Student: An isoleucine on a helix sits in the middle of this site, on an SCP2 domain-containing protein from Nitrospirota.

The target is: MHRRRYGSRATMTPPALKAFFQALPRALDRDAAEDLDAVYQFDLSGPQGGQYVVKIQDGACVVEEGRHPDPHVTLAMAGEDCMKVLNGQLSGPSVLMSGRLRITGDIGLAMQLKALFPTLT

The starting nanobody is: QVQLVESGGGMVQPGGSLRLSCAASGFTSRNSAMSWVRRAPGKGPEWVSTILEEKDITDYADSVKGRFTISRDNAKNTLYLQMNSLKPEDTALYYCAKLILIRGEQQWYWGQGTQVTVSS

Computed backbone of the complex, before any changes:
């Protein structure tokens, strides 16, 4: 007995968050990032989760999966909540105040994400 | 240890203005932020605006952007919210909140709130 589904591998849904993080370098506002040197760690829990490192340096953005040894700021939340923030269904500050987002490190860098990636509401 | 006291609320007609104050005392750090949060009748808390304690970085909810201005007076250790072009939907209990990040921990402090009522 095998678990054949509608043709493709259907056991995972990480492509939505993974695809979003992989697209970040193209969404960077280079003017907003001009003098910024920062390493963001995203620790996203649950079935749609994952770990992503977003590095901003010299007006450029590089994204890697995994954990960085010394990030300037870490954002921890459920992957599902992260998707809702990215879709505009929740605001970042709202999830922070309700305890659904935990920030470790530089709170100023966390607040700058909206300006760095303005096409993300 | 951290105390926040809001004032300046009241009743105002649509289109009017109010300035809220939050007197802050007690512990602080360079890695902290102050916010205004409001709770309208029958609704949950809604974030309004945030200012970083040590940097000129501010942010606003879309619903208030262009109408509200957050600021600080460091000499008085007081946070302000200038509210212009007020609408009935701005009616709420407005809280001052302070977030302090200490290695691996978020510490939240809240005031008691000040009522703003916008009605004709």
């Amino acid at each position: 007995m095998h678990r054949r589904r509608y043709g493709s591998r259907a056991t995972m849904t990480p492509p939505a968050l993974k695809a979003f993080f992989q697209a970040l370098p193209r969404a960077l506002d280079r003017d907003a990032a001009e003098d910024l040197d920062a390493v963001y760690q995203f620790d996203l829990s649950g079935p749609q989760g994952g770990q992503y490192v977003v590095k901003i340096q010299d007006g450029a953005c590089v994204v890697e999966e995994g954990r960085h040894p010394d990030p300037h700021v870490t954002l921890a939340m459920a992957g599902e909540d992260c998707m809702k923030v990215l879709n505009g269904q929740l605001s970042g500050p709202s999830v922070l105040m309700s305890g659904r987002l935990r920030i470790t490190g530089d709170i100023g860098l966390a607040m700058q994400l909206k300006a760095l990636f303005p096409t993300l509401t | 240890q951290v105390q926040l006291v809001e004032s300046g609320g009241g009743m105002v007609q649509p289109g009017g203005s109010l300035r809220l104050s939050c007197a802050a005392s007690g512990f602080t750090s360079r890695n902290s932020a102050m916010s205004w949060v409001r709770r309208a009748p029958g609704k949950g808390p809604e974030w309004v605006s945030t200012i970083l304690e040590e940097k000129d970085i501010t942010d606003y909810a879309d619903s208030v952007k262009g109408r509200f201005t957050i600021s600080r007076d460091n000499a008085k250790n007081t946070l302000y919210l200038q509210m212009n072009s007020l609408k009935p939907e701005d009616t709420a209990l407005y809280y001052c909140a302070k977030l302090i990040l200490i290695r691996g921990e978020q510490q939240w402090y809240w005031g008691q709130g000040t009522q703003v009522t916008v009605s004709s």

How do they meet?

Tutor: The binder's loops gather around that residue, target Ile107, while its framework reaches target Met97. Numbering is sequential along each chain, with no antibody scheme. All structures and effects on binding here are computed, and none has been tested experimentally.

Student: What about N31L with I57T? Binder Asn31 in CDR1 touches target Ile107 and hydrogen-bonds to its backbone and that of Gly105. Binder Ile57 in CDR2 lies against target Met111 and Gln112.

Tutor: Predicted binding is far weaker, and no reliable pose emerges. Leucine's side chain cannot make those hydrogen bonds, and threonine offers less nonpolar surface, so either could contribute.

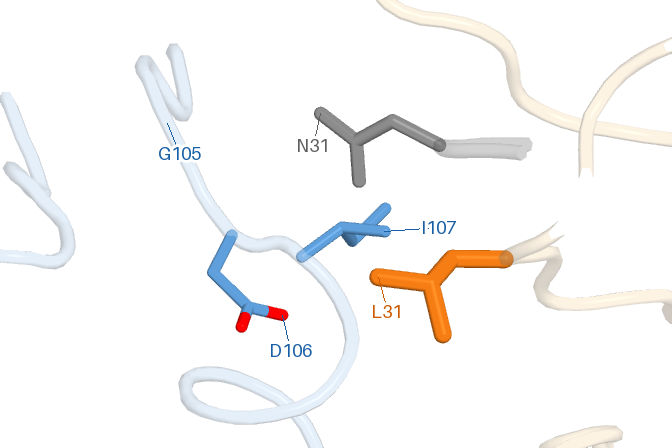
N31L near target Gly105, Asp106 and Ile107, with the old side chain gray, the new one orange and the target blue. Each close-up shows one of several predicted models, with close polar atoms joined by dashes; some don't hold up in repeat predictions, and the text doesn't count them.

Student: And D59Q with W108Y? Binder Asp59 in CDR2 grazes target Met111 and Lys114, while Trp108 in CDR3 rests on target Leu96 and Met97.

Tutor: Predicted binding is about the same, so neither is kept. Binder Gln59 touches target Met111 and hydrogen-bonds to its backbone. Binder Tyr108 still meets target Met97 and hydrogen-bonds to the Leu96 backbone. The new bonds may offset the smaller ring.

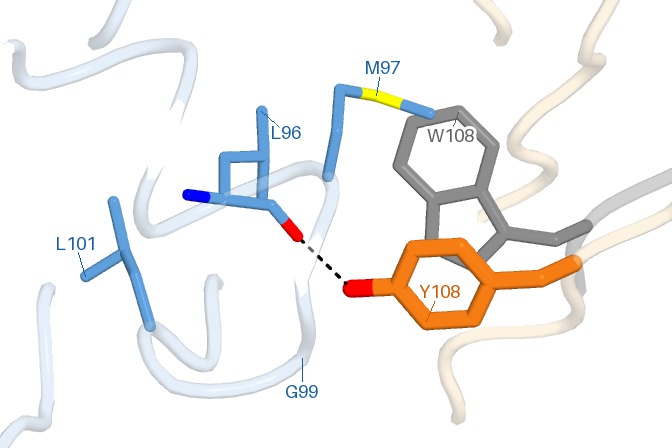
W108Y beside target Leu96 and Met97.

Student: What does L99V do? Binder Leu99 in CDR3 contacts target Leu96 and Ile107.

Tutor: It is predicted to impair binding. Valine only just reaches target Ile107, probably leaving a gap in these surroundings.

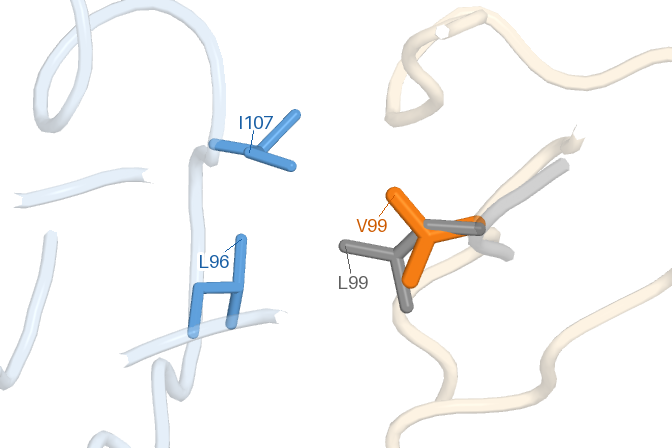
L99V with target Leu96 and Ile107.

Student: And S32N, where the CDR1 serine only brushes target Ile107?

Tutor: The calculation strongly disfavors it and finds no dependable pose. So light a contact doesn't explain that, though a larger side chain might disturb the loop.

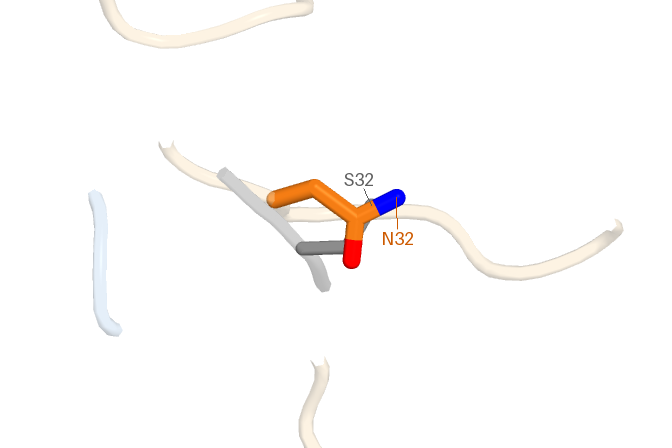
S32N, with no target residue near enough to draw.

Student: How about L101Q with Q106M in CDR3? Binder Leu101 touches target Ile103 and Ile107. Binder Gln106 lies along target Arg102 and hydrogen-bonds to the Ile103 backbone.

Tutor: Together they are predicted to impair binding greatly, leaving no convincing complex. One puts a polar group against nonpolar residues and the other removes a hydrogen-bonding amide. Either might be responsible.

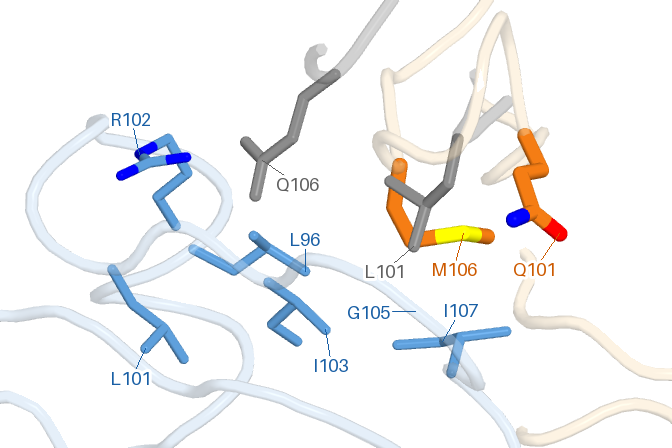
L101Q and Q106M near target Arg102, Ile103 and Ile107.

Student: What about N31L alone, replacing the asparagine that bonds to target Gly105 and Ile107?

Tutor: Predicted binding is much weaker, with no settled pose. This mutation suffices without I57T, probably because leucine leaves the target backbone without its polar partner.

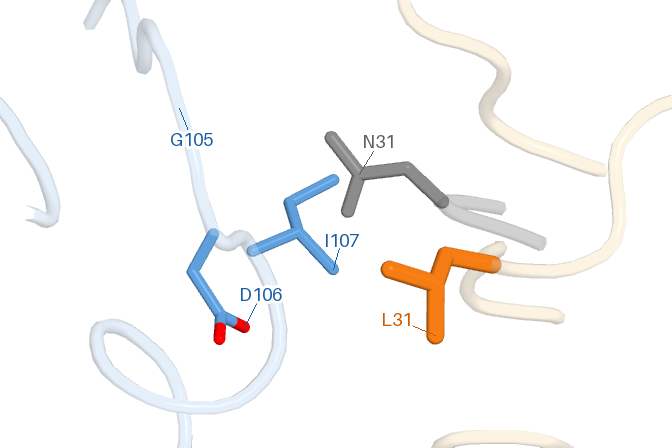
N31L beside target Gly105, Asp106 and Ile107.

Student: And L52W with L101T? Binder Leu52 in CDR2 contacts target Gly108 and Met111, and binder Leu101 covers target Ile103 and Ile107.

Tutor: This variant is heavily disfavored by the calculation and cannot be placed with confidence. Tryptophan may crowd the helix, or threonine may cover the isoleucines poorly.

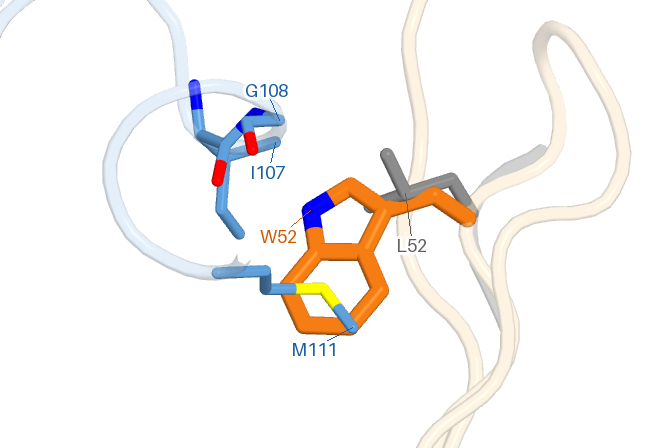
L52W laid onto the working design's pose, near target Ile107, Gly108 and Met111.

Student: What about A33L with K55R? Binder Ala33 in CDR1 hardly reaches target Ile107, and Lys55 in CDR2 forms a salt bridge with target Asp106.

Tutor: The pair is predicted to improve binding, and this becomes the working design. Binder Leu33 sits against target Ile107, while arginine preserves the salt bridge. Filling space beside the isoleucine plausibly helps, although this variant doesn't separate the two mutations.

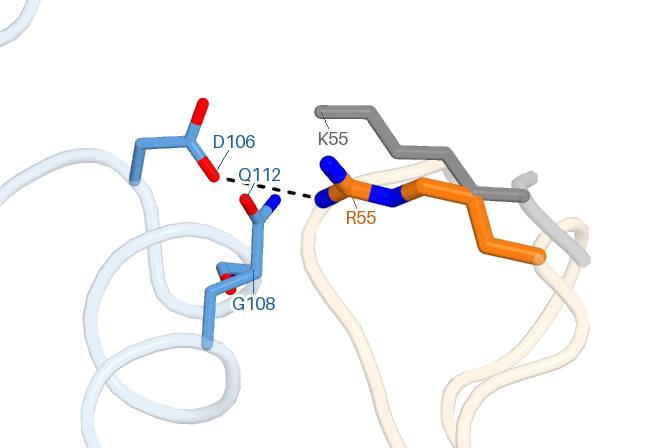
K55R with target Asp106, Gly108 and Gln112.

Student: And I100V with W108T? Binder Ile100 in CDR3 has no lasting target contact, whereas Trp108 covers target Leu96 and Met97.

Tutor: Predicted binding is weaker. Threonine scarcely meets target Met97, and the binder's framework residues Val37 and Trp47 lose it too. That suggests a large ring holds this patch together, though I100V may contribute.

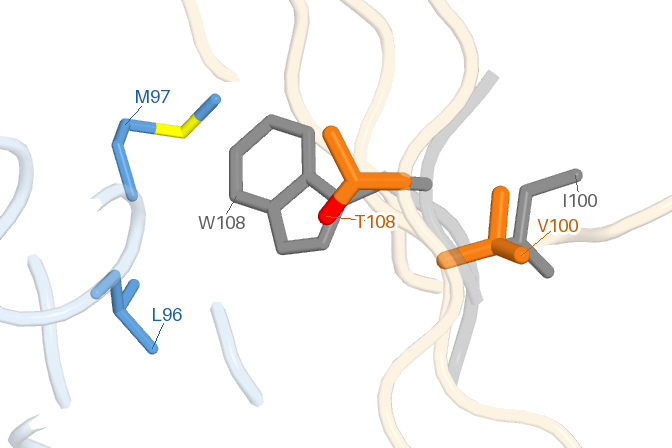
W108T and I100V, shown with target Leu96 and Met97.

Student: What does S32A do to the binder, given that serine's marginal contact with target Ile107?

Tutor: It is disfavored by the calculation. Alanine makes no steady contact, and although binder Leu33 gains target Met111, binder Asn31 loses both backbone hydrogen bonds and its packing. Since asparagine also fared poorly here, serine's small size and hydroxyl may help position its neighbor.

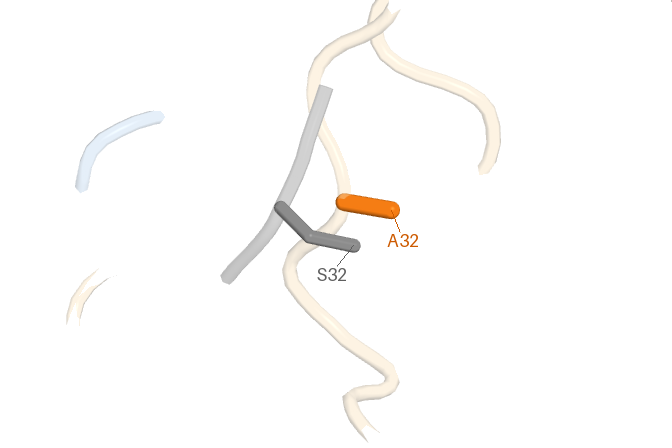
S32A, with no target residue within drawing range.

Student: How about L52E with R103D? Binder Leu52 now touches target Gly108, and Arg103 in CDR3 makes no persistent contact.

Tutor: Predicted binding is stronger, so both enter the working design. Binder Glu52 lies against target Ile107, Gly108 and Met111, presumably using its methylene groups. Binder Asp103 still has no steady contact. Broader packing or the more negative charge could account for the gain.

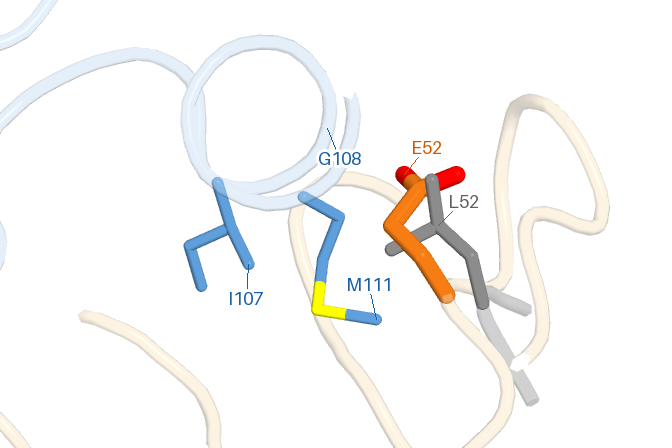
L52E near target Ile107, Gly108 and Met111.

Student: And L33A with W108T? Binder Leu33 meets target Ile107, and binder Trp108 meets target Leu96 and Met97.

Tutor: They are predicted to impair binding severely. Threonine has no stable contact, alanine touches target Pro93 instead, and binder Asn31 and Leu99 stop packing against target Ile107. Shrinking both side chains seems to let the binder shift.

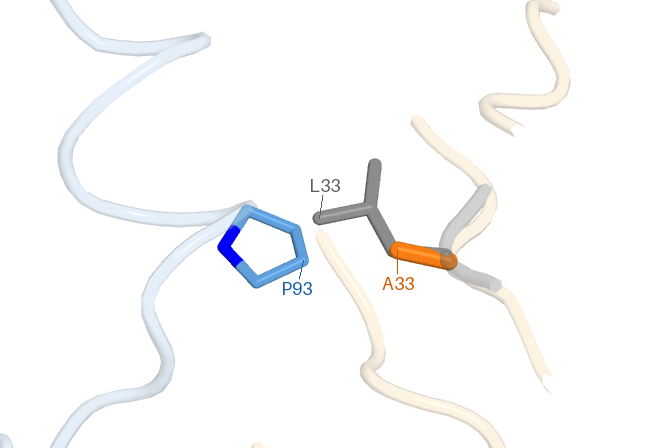
L33A near target Pro93, with the old binder laid onto the new pose.

Student: What about L99V in the present working design, where that leucine still contacts target Leu96 and Ile107?

Tutor: This time it is favored by the calculation and carried forward. Valine touches both only lightly, but binder Leu33 gains target Met111 and binder Thr50 gains target Pro93. Perhaps Leu33 now fills space that needed the longer side chain when position 33 was alanine. Three other mutations have also arrived since then, so that remains an inference.

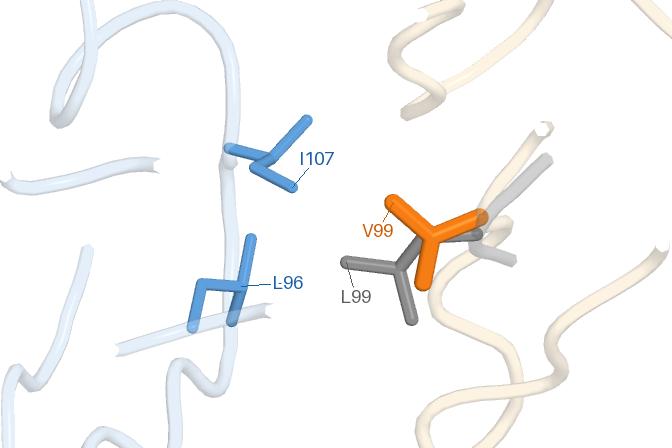
L99V beside target Leu96 and Ile107.

Student: And Q106W, at the binder glutamine that hydrogen-bonds to the backbone of target Ile103?

Tutor: Predicted binding is far weaker. Tryptophan contacts target Ile103 and Ile107, but the hydrogen bond is gone, and binder Asn31 loses its hold on target Gly105 and Ile107. The added nonpolar surface apparently cannot replace those polar links.

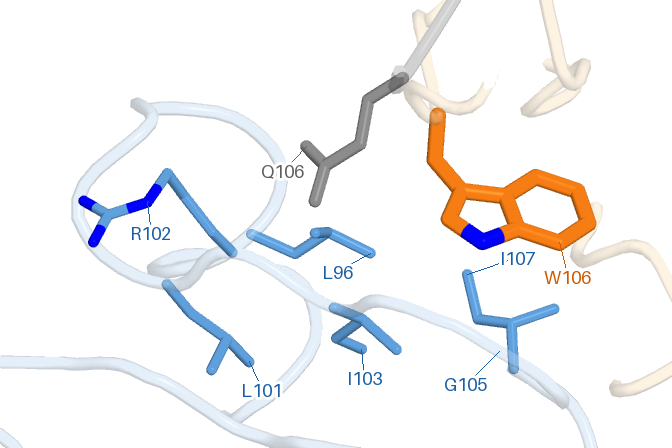
Q106W near target Ile103, Gly105 and Ile107.

Student: What about reverting with L33A and D103R? Binder Leu33 spans target Ile107 and Met111, while binder Asp103 has no regular partner.

Tutor: The calculation strongly disfavors the pair. Alanine merely skims target Ile107, and binder Trp110 loses target Met97. This fits a packing role for Leu33, but the charge reversal could matter too.

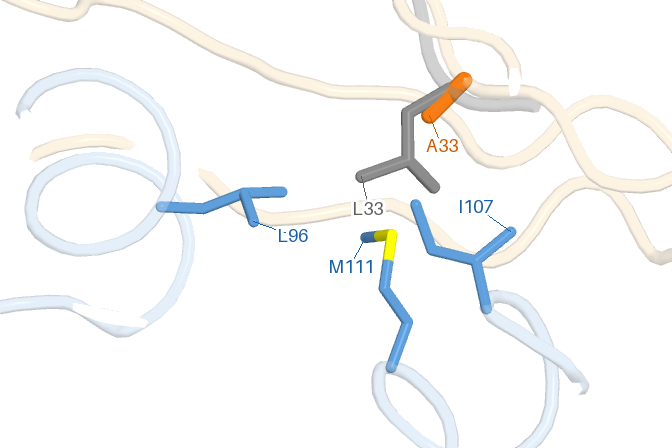
L33A with target Leu96, Ile107 and Met111.

Student: And S32E with R55F? Binder Ser32 grazes target Ile107, and binder Arg55 pairs with target Asp106 and touches Gly108.

Tutor: Predicted binding is much weaker, with no trustworthy pose. Phenylalanine cannot form the salt bridge, and glutamate may disrupt CDR1, so the cause could be either or both.

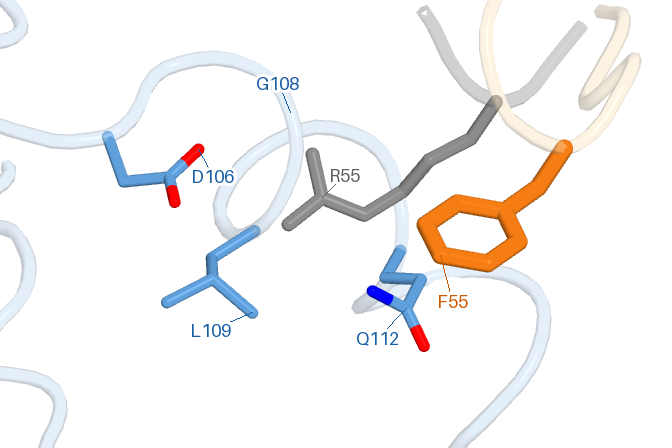
R55F near target Asp106, Gly108 and Gln112.

Student: Which design comes out best overall?

Tutor: The one carrying A33L, L52E, K55R, L99V and R103D. Its predicted binding is far stronger than the starting design's, and its interface is modeled with confidence.

Its sequence is: QVQLVESGGGMVQPGGSLRLSCAASGFTSRNSLMSWVRRAPGKGPEWVSTIEEERDITDYADSVKGRFTISRDNAKNTLYLQMNSLKPEDTALYYCAKVILIDGEQQWYWGQGTQVTVSS

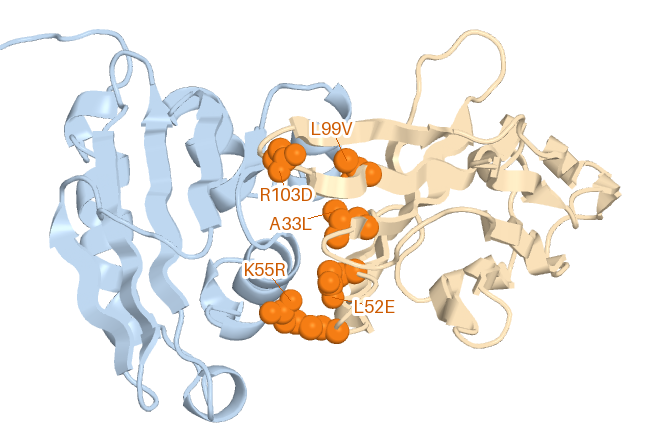
The final complex, with the target pale blue, the binder pale orange and side chains that differ from the start as orange spheres.

Student: So what does this target want from a binder?

Tutor: The predictions favor nonpolar cover around target Ile107, with leucines at binder positions 33 and 101 that also reach target Met111 and Ile103, respectively. Valine at 99 is favored only in the later background that includes Leu33, so neighboring sizes are best judged together. Over target Leu96 and Met97, they favor an aromatic ring at binder position 108, tryptophan or possibly tyrosine, supported by the framework.

Around that packing, they favor the amides of binder Asn31 and Gln106 for bonding to the target backbone, with Ser32 retained. In CDR2, they favor a positive residue at 55 facing target Asp106, and glutamate at 52 along the target helix, at least when accompanied by Asp103 in CDR3. They argue against trading those amides for hydrophobic side chains or replacing the serine, and every variant that shrinks Leu33, makes binder Leu101 polar or removes the ring at 108 is predicted to bind more weakly.